A tyrosine on a loop, with a phenylalanine and a methionine on another loop nearby, marks this site on the YokE-like PH domain-containing protein from Bacilli.

Target sequence: MAKIDKLKEQAIAHLDPNETVFATVMGAYETKTMGHETLRNGVFLATDKRIFFYGKRTFGYDSEMFPYENISSLEMGKGFMGHKISFFASGNKVKMKYIQQGDVQKFIEHVKSSIGKKSTAEQVNTTPTNDSVVDEIKKFAELKEQGILSEEEFQAKKKQLLGI

The starting 79-residue minibinder: DEDENESSQDYLARMLLKGLNGYKRYLRERGDEEELRRVEEVERMLRRQHRAGEYFSGRLIRMLDRIFDRFERRLKRDQ

Predicted structure:
């Protein structure tokens, strides 16, 4: 059993009984607590309600939750040591680093969809059309221009959206 | 049950050490002894904090960020 799956099982026990997990990634959670930076490894679950972090300790565990209504400014990058994802949660920057396991694409897509719903824009109609696919590629091109995505990540996503 | 006692920090330390070892191999092949010594210093700091059971300090976190950023830039330049 892979470590990501073991941690996911443990994390699910802390969710609400009716909560659904759509994607899981494993990586490091960097946060600034009382002026001091810390780095804790674990799983991040993208659920129907929130991003939920769970990391096992020798005794006990670490957990954090980030309801989608409190999340903004989602950024993603990829480097030698894996994916990097950052966002603001209630005004605090959250960094996920060294993501080397899990479906990062599915995680990002779900979180972006969930954040978009709170903007009151109609975003449930994601049926691909020529305009819809072009709009999504344009959004990812903007992320690349801003330094959030690498050229490789952009090209991989572009190929996925075009079905090639 | 020793597998039950494995922490997420144990996994993180192993992953970071793997990355540092990759950079050390790269540097040895190119004879960059100065950067190799910097990587070895970061590795020693990482091993010490991990053995102490501590969360990694902000200084170590920033040193790791810089080390891996340098490795990535060198790999891109070599292409």
């Amino acid at each position: 059993m892979a470590k990501i799956d073991k941690l996911k099982e443990q994390a699910i026990a802390h969710l609400d009984p009716n909560e659904t997990v759509f994607a899981t990634v494993m990586g490091a959670y960097e946060t600034k607590t009382m002026g001091h930076e810390t780095l804790r490894n674990g799983v991040f679950l993208a659920t129907d309600k929130r991003i939920f972090f769970y990391g096992k300790r020798t005794f006990g565990y670490d957990s954090e939750m980030f309801p989608y209504e409190n999340i903004s400014s989602l950024e993603m990058g990829k480097g030698f040591m894996g994916h990097k994802i950052s966002f603001f949660a209630s005004g605090n920057k959250v960094k996920m680093k060294y993501i080397q396991q899990g479906d990062v694409q599915k995680f990002i897509e779900h979180v972006k969809s969930s954040i978009g719903k709170k903007s009151t824009a109609e975003q449930v109609n994601t049926t691909p059309t020529n305009d819809s696919v072009v709009d999504e590629i344009k959004k990812f091109a903007e992320l690349k221009e801003q330094g959030i995505l690498s050229e490789e990540e952009f090209q991989a996503k572009k190929k996925q959206l075009l079905g090639i | 049950d020793e597998d039950e006692n494995e922490s997420s920090q144990d996994y993180l330390a192993r992953m970071l050490l793997k990355g540092l070892n990759g950079y050390k191999r790269y540097l040895r092949e190119r004879g960059d002894e100065e950067e190799l010594r910097r990587v070895e210093e970061v590795e020693r700091m990482l091993r010490r904090q991990h053995r102490a059971g501590e969360y990694f300090s902000g200084r170590l976190i920033r040193m790791l960020d810089r080390i891996f950023d340098r490795f990535e830039r060198r790999l891109k330049r070599d292409q």

All structures and binding effects here are computed, not measured, and may be mistaken. Each step mutates the reference, meaning the best design so far. Target residues are always identified as such; all others are the binder's.

Should I expect S7T with M15L to boost binding? Loop residue S7 rests against target R57, and M15 in helix 1 against target Y98 and Q100.

Yes, a boost is predicted, and this variant becomes the reference. Both positions keep their partners, while T7 adds target T58 and L15 adds target M81. Fuller nonpolar packing may explain the gain.

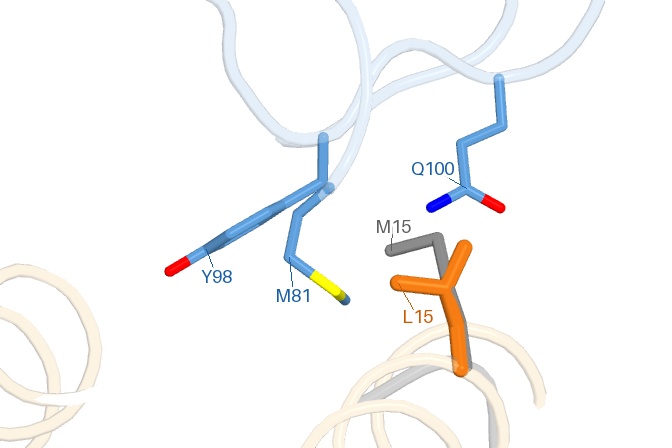
M15L, with the old side chain gray, the new one orange, and target M81, Y98 and Q100 blue. Dashes in these pictures mark polar contacts in a single prediction; a bond that most other predictions lack is treated as absent in the text.

What happens to binding with E4P, Q9E and G22Q? Loop residue E4 pairs with target K6. In helix 1, Q9 hydrogen-bonds to the target backbone at L39 and N41, while G22 has no lasting partner.

It likely stays put, and the reference stands. P4 and E9 lose those bonds, but Q22 reaches target F80, perhaps in compensation.

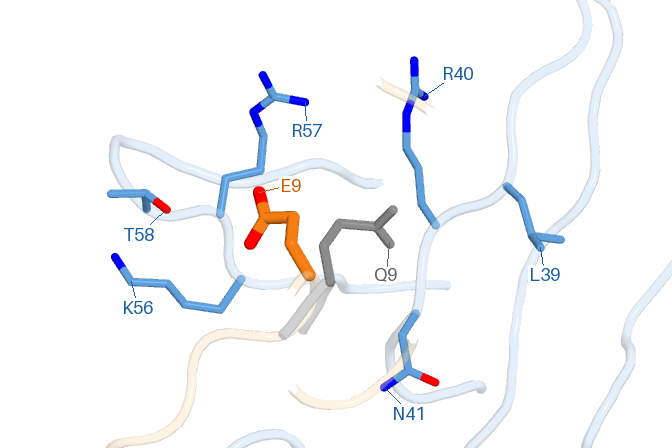
Q9E with target L39, N41, K56 and R57.

Would you expect G19F with R62E to destabilise the complex? G19 in helix 1 grazes target F80 and M81; R62 in helix 3 forms a salt bridge with target E37.

Yes, the complex is likely destabilised, so neither is kept. F19 meets target F80 and M81, but L15 loses target M81, F68 loses target Y98, and the bridge disappears. Crowding or charge repulsion could be responsible.

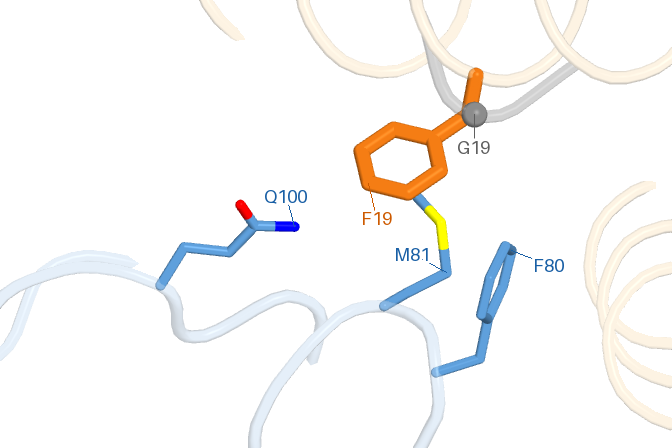
G19F with target F80, M81 and Q100.

Do L15I and R62K hurt or help binding? L15 lies against target M81, Y98 and Q100, and R62 pairs with target E37.

Neither, by prediction, and the reference stays. Both new side chains only brush those partners, a loosening that does not explain the even result.

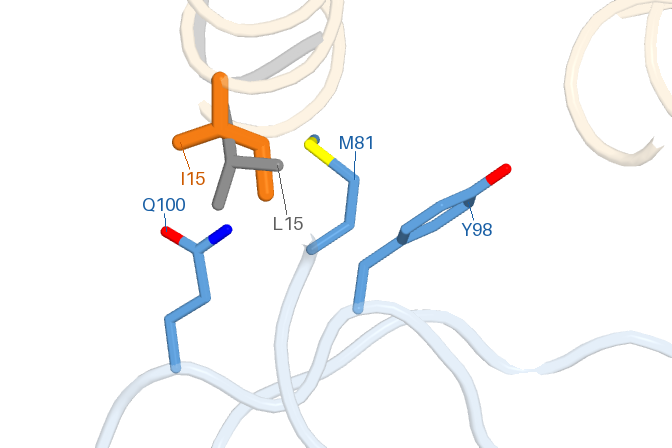
L15I with target M81, Y98 and Q100.

Should I expect E40Q, D65N and I67A to boost binding? E40 in helix 2 and I67 in helix 3 make no regular target contact. D65 bridges to target K97 but sits near the like-charged target E30.

No, expect no change; none is adopted. N65 hydrogen-bonds to both target residues, while L12 and L15 lose some packing. Relief from repulsion may offset the lost bridge.

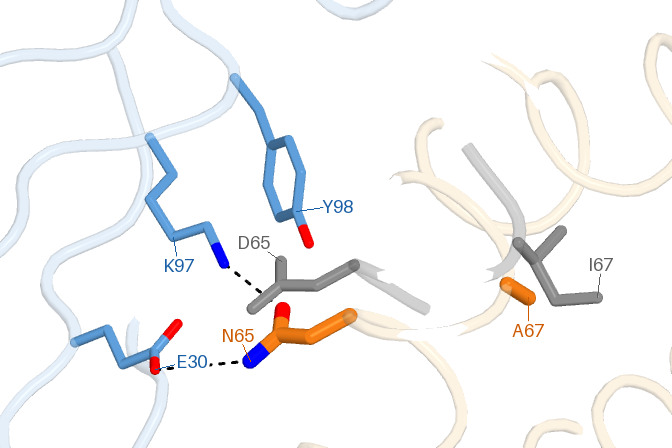
D65N and I67A with target E30, K97 and Y98.

What happens to binding with the loop mutations T7I and E54K? Both original residues contact target R57 and T58, E54 through a salt bridge and hydrogen bonds.

It likely stays put, as does the reference. I7 disengages, and K54 skims target E145, Q146 and G147. The contacts leave unclear why these losses are tolerated.

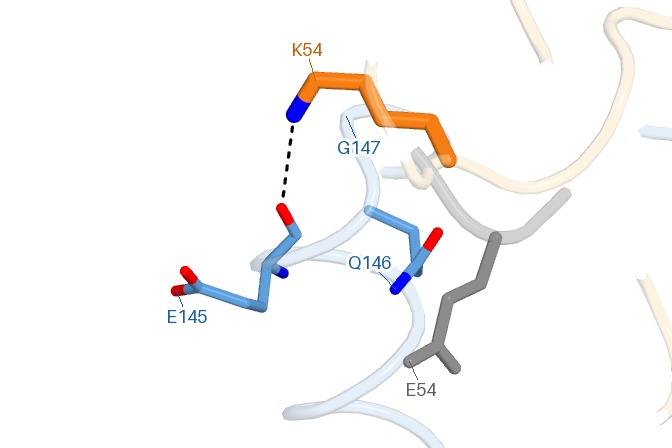
E54K with target E145, Q146 and G147, the old binder overlaid on the new pose.

Would you expect L64F and F71L, both in helix 3, to destabilise the complex? L64 scarcely reaches target Y98, and F71 leans on target F80.

No, stability likely stays the same, and the reference is retained. Each replacement makes much the same contact, suggesting that position 71 can do without an aromatic ring.

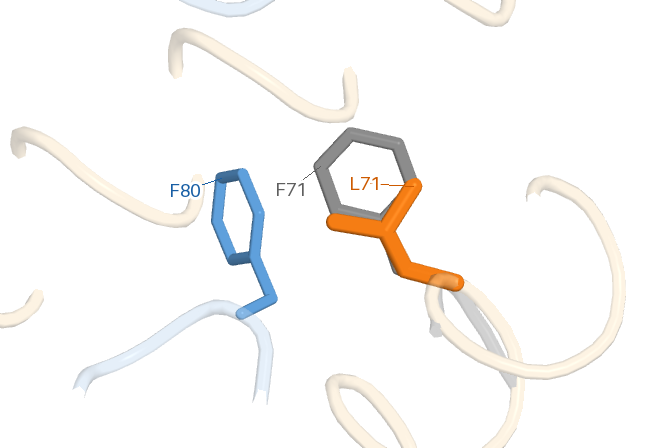
F71L with target F80, the old binder overlaid on the new pose.

Do Y11D and I61K hurt or help binding? Y11 in helix 1 covers target K3, M26 and N41 and hydrogen-bonds to target Q101. I61 in helix 3 covers target E37, T38 and L39.

They are predicted to hurt and are dropped. D11 forms a salt bridge with target K3, and K61 with target E30, but both lose earlier partners. Ion pairs probably substitute poorly for a ring and a branched nonpolar side chain on these strands.

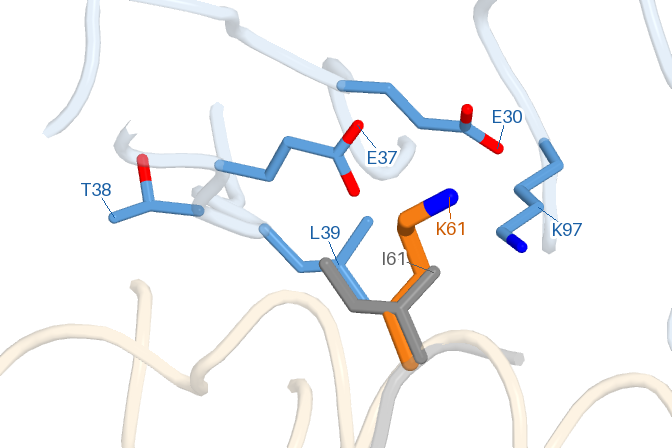
I61K with target E30, E37, T38 and L39.

Should I expect T7S, F68W and E72D to boost binding? T7 touches target R57 and T58. In helix 3, F68 touches target M81 and Y98, and E72 touches target G79 and F80.

Yes, a boost is predicted, making this the new reference. W68 keeps its packing and adds a hydrogen bond to target Y98, which L12 now also touches. D72 hydrogen-bonds to the backbone of target F80, while S7 largely lets go. The new bonds may secure helix 3 against both target loops, though no mutation earns the credit alone.

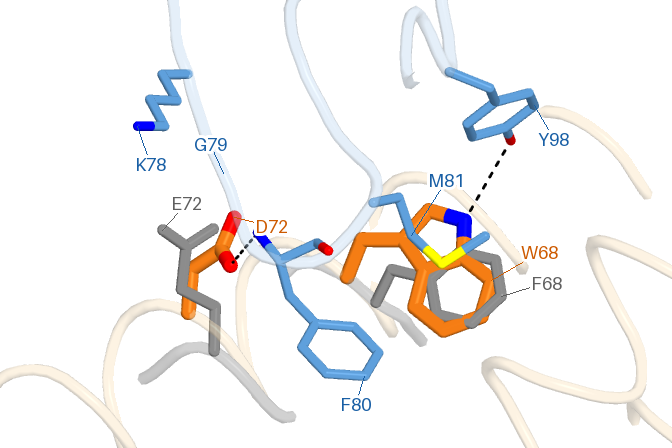
F68W and E72D with target G79, F80, M81 and Y98.

What happens to binding with S7T, Q9E and W68F? S7 brushes target T58, Q9 brushes target L39, and W68 sits against target M81 and Y98, hydrogen-bonding to the latter.

It likely stays put, so the reference holds. F68 packs without the hydrogen bond, while E9 gains a salt bridge to target R57 that may make up the difference.

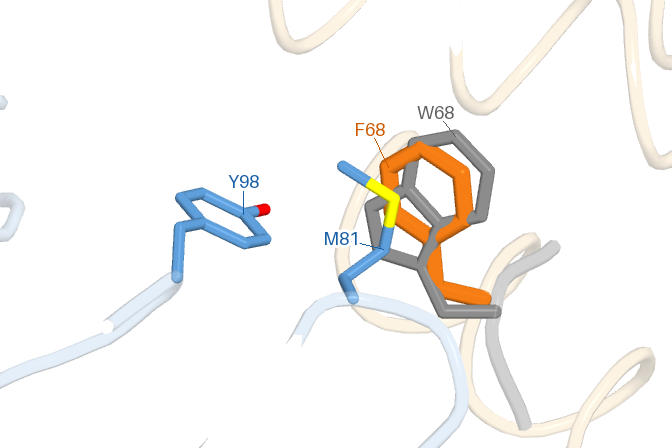
W68F with target M81 and Y98.

Would you expect G58E, L64I and L75N, all in helix 3, to destabilise the complex? G58 and L64 graze target E37 and Y98 respectively, and L75 rests on target F80.

Yes, destabilisation is predicted, and the variant is discarded. E58 presses a negative charge against target E37, N75 nearly loses target F80, and I64 changes little. Repulsion and lost nonpolar cover are both plausible causes.

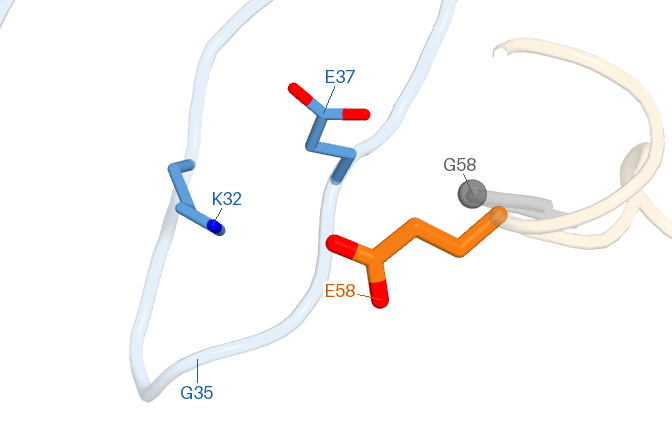
G58E with target K32, G35 and E37.

Do L15E, G19M and F56R hurt or help binding? L15 contacts target Y98, G19 skims target F80 and M81, and loop residue F56 skims target E37.

They are predicted to hurt badly, and none is kept. E15 loses contact, and L12 also leaves target Y98. M19 reaches target M81, while R56 stays peripheral. Charge in a nonpolar patch is probably costly, and bulk at position 19 may contribute.

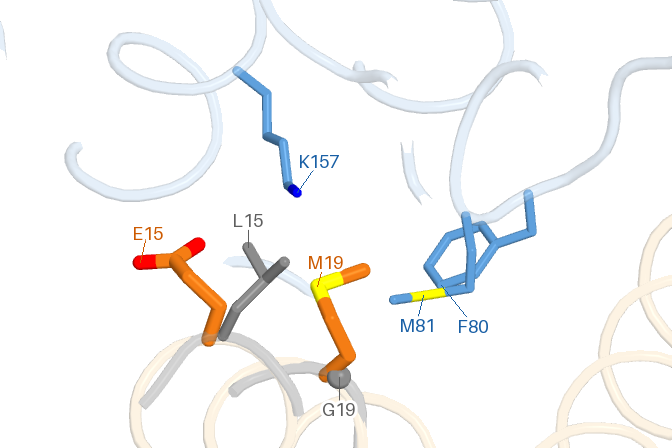
G19M and L15E with target F80, M81 and K157, the old binder overlaid on the new pose.

Should I expect E2D with S7T to boost binding? In the opening loop, E2 has no settled partner and S7 just reaches target T58.

No, expect no change, and the reference remains. D2 stays free and T7 settles against target T58. That contact seems to matter little, hinting that M15L drove the first step's gain.

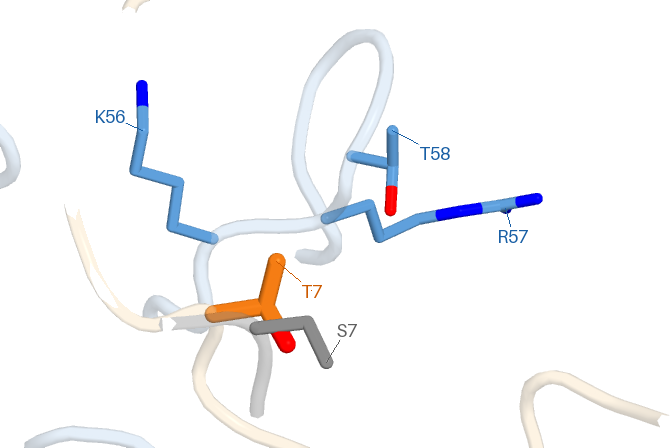
S7T with target K56, R57 and T58.

What happens to binding with E6R and D69E? The backbone of loop residue E6 hydrogen-bonds to target K3, and D69 in helix 3 lightly touches target K84.

It likely stays put, and neither is adopted. R6 only grazes target K3 and E69 loses contact, suggesting that these interactions are dispensable.

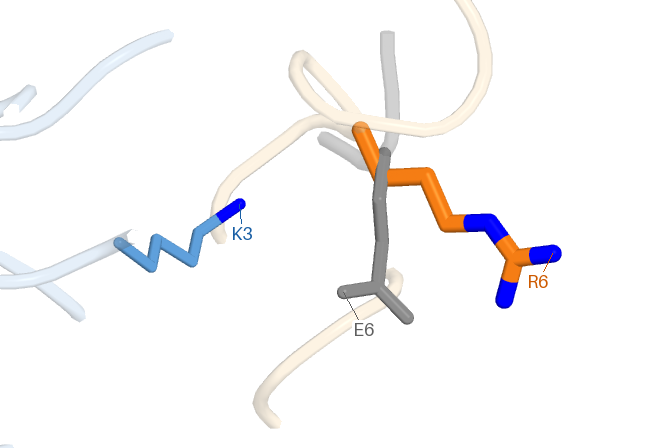
E6R with target K3.

Would you expect I67A with D72E to destabilise the complex? I67 has no regular target partner; D72 touches target G79 and bonds to the backbone of target F80.

Yes, the complex is likely destabilised, so the reference stands. E72 keeps the bond, but L75 loses target F80. Since I67A was tolerated in an earlier combination, the longer acid may be disturbing that packing, though its effect is not isolated.

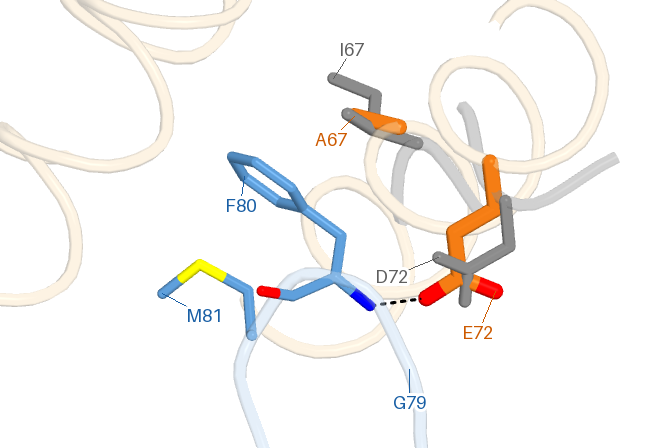
D72E and I67A with target G79, F80 and M81.

Do G19E, F71W and D72E hurt or help binding? G19 grazes target F80 and M81, F71 rests on target F80, and D72 bonds to that residue's backbone beside target G79.

They are predicted to hurt severely and are rejected. E19 meets target M81, and W71 and E72 touch target F80, but the backbone bond is gone and L15 leaves target Y98. Added bulk and charge may overcrowd this nonpolar patch.

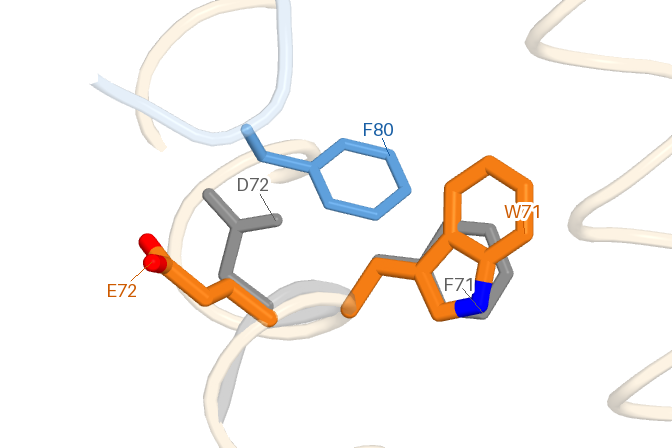
D72E and F71W with target F80, the old binder overlaid on the new pose.

The best design comes from step 9. It carries M15L, F68W and E72D and is predicted to bind far better than the start, with a confidently modelled interface.

Its sequence: DEDENESSQDYLARLLLKGLNGYKRYLRERGDEEELRRVEEVERMLRRQHRAGEYFSGRLIRMLDRIWDRFDRRLKRDQ

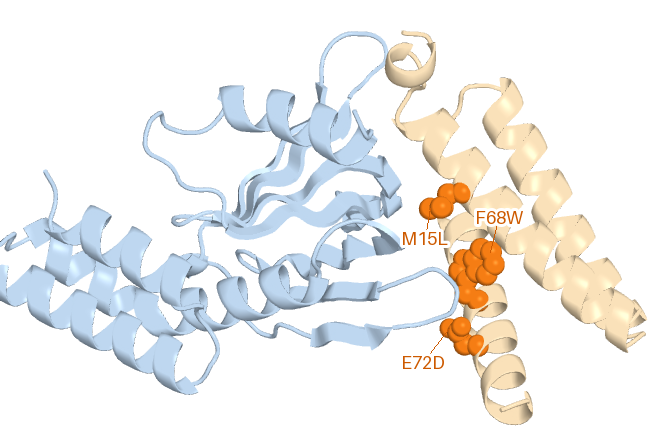
The final complex, with the target pale blue, the binder pale orange, and M15L, F68W and E72D as orange spheres.

The predictions favor nonpolar cover for target Y98, M81 and F80, supplied by L12, L15 and L16, an aromatic residue at 68, phenylalanine or leucine at 71, and leucine at 75. Alongside these, they favor a short aspartate at 72 to bond with the target backbone. On the target's strands, they favor keeping the ring of Y11 and the nonpolar bulk of I61, whereas the salt bridges from R62 and D65 and the tested contacts of the opening loop appear negotiable.

The features to avoid all arose in combination with other mutations: large side chains in place of G19, charge at 11, 15 or 61, a polar residue at 75, and acids at 58 or 62 near target E37.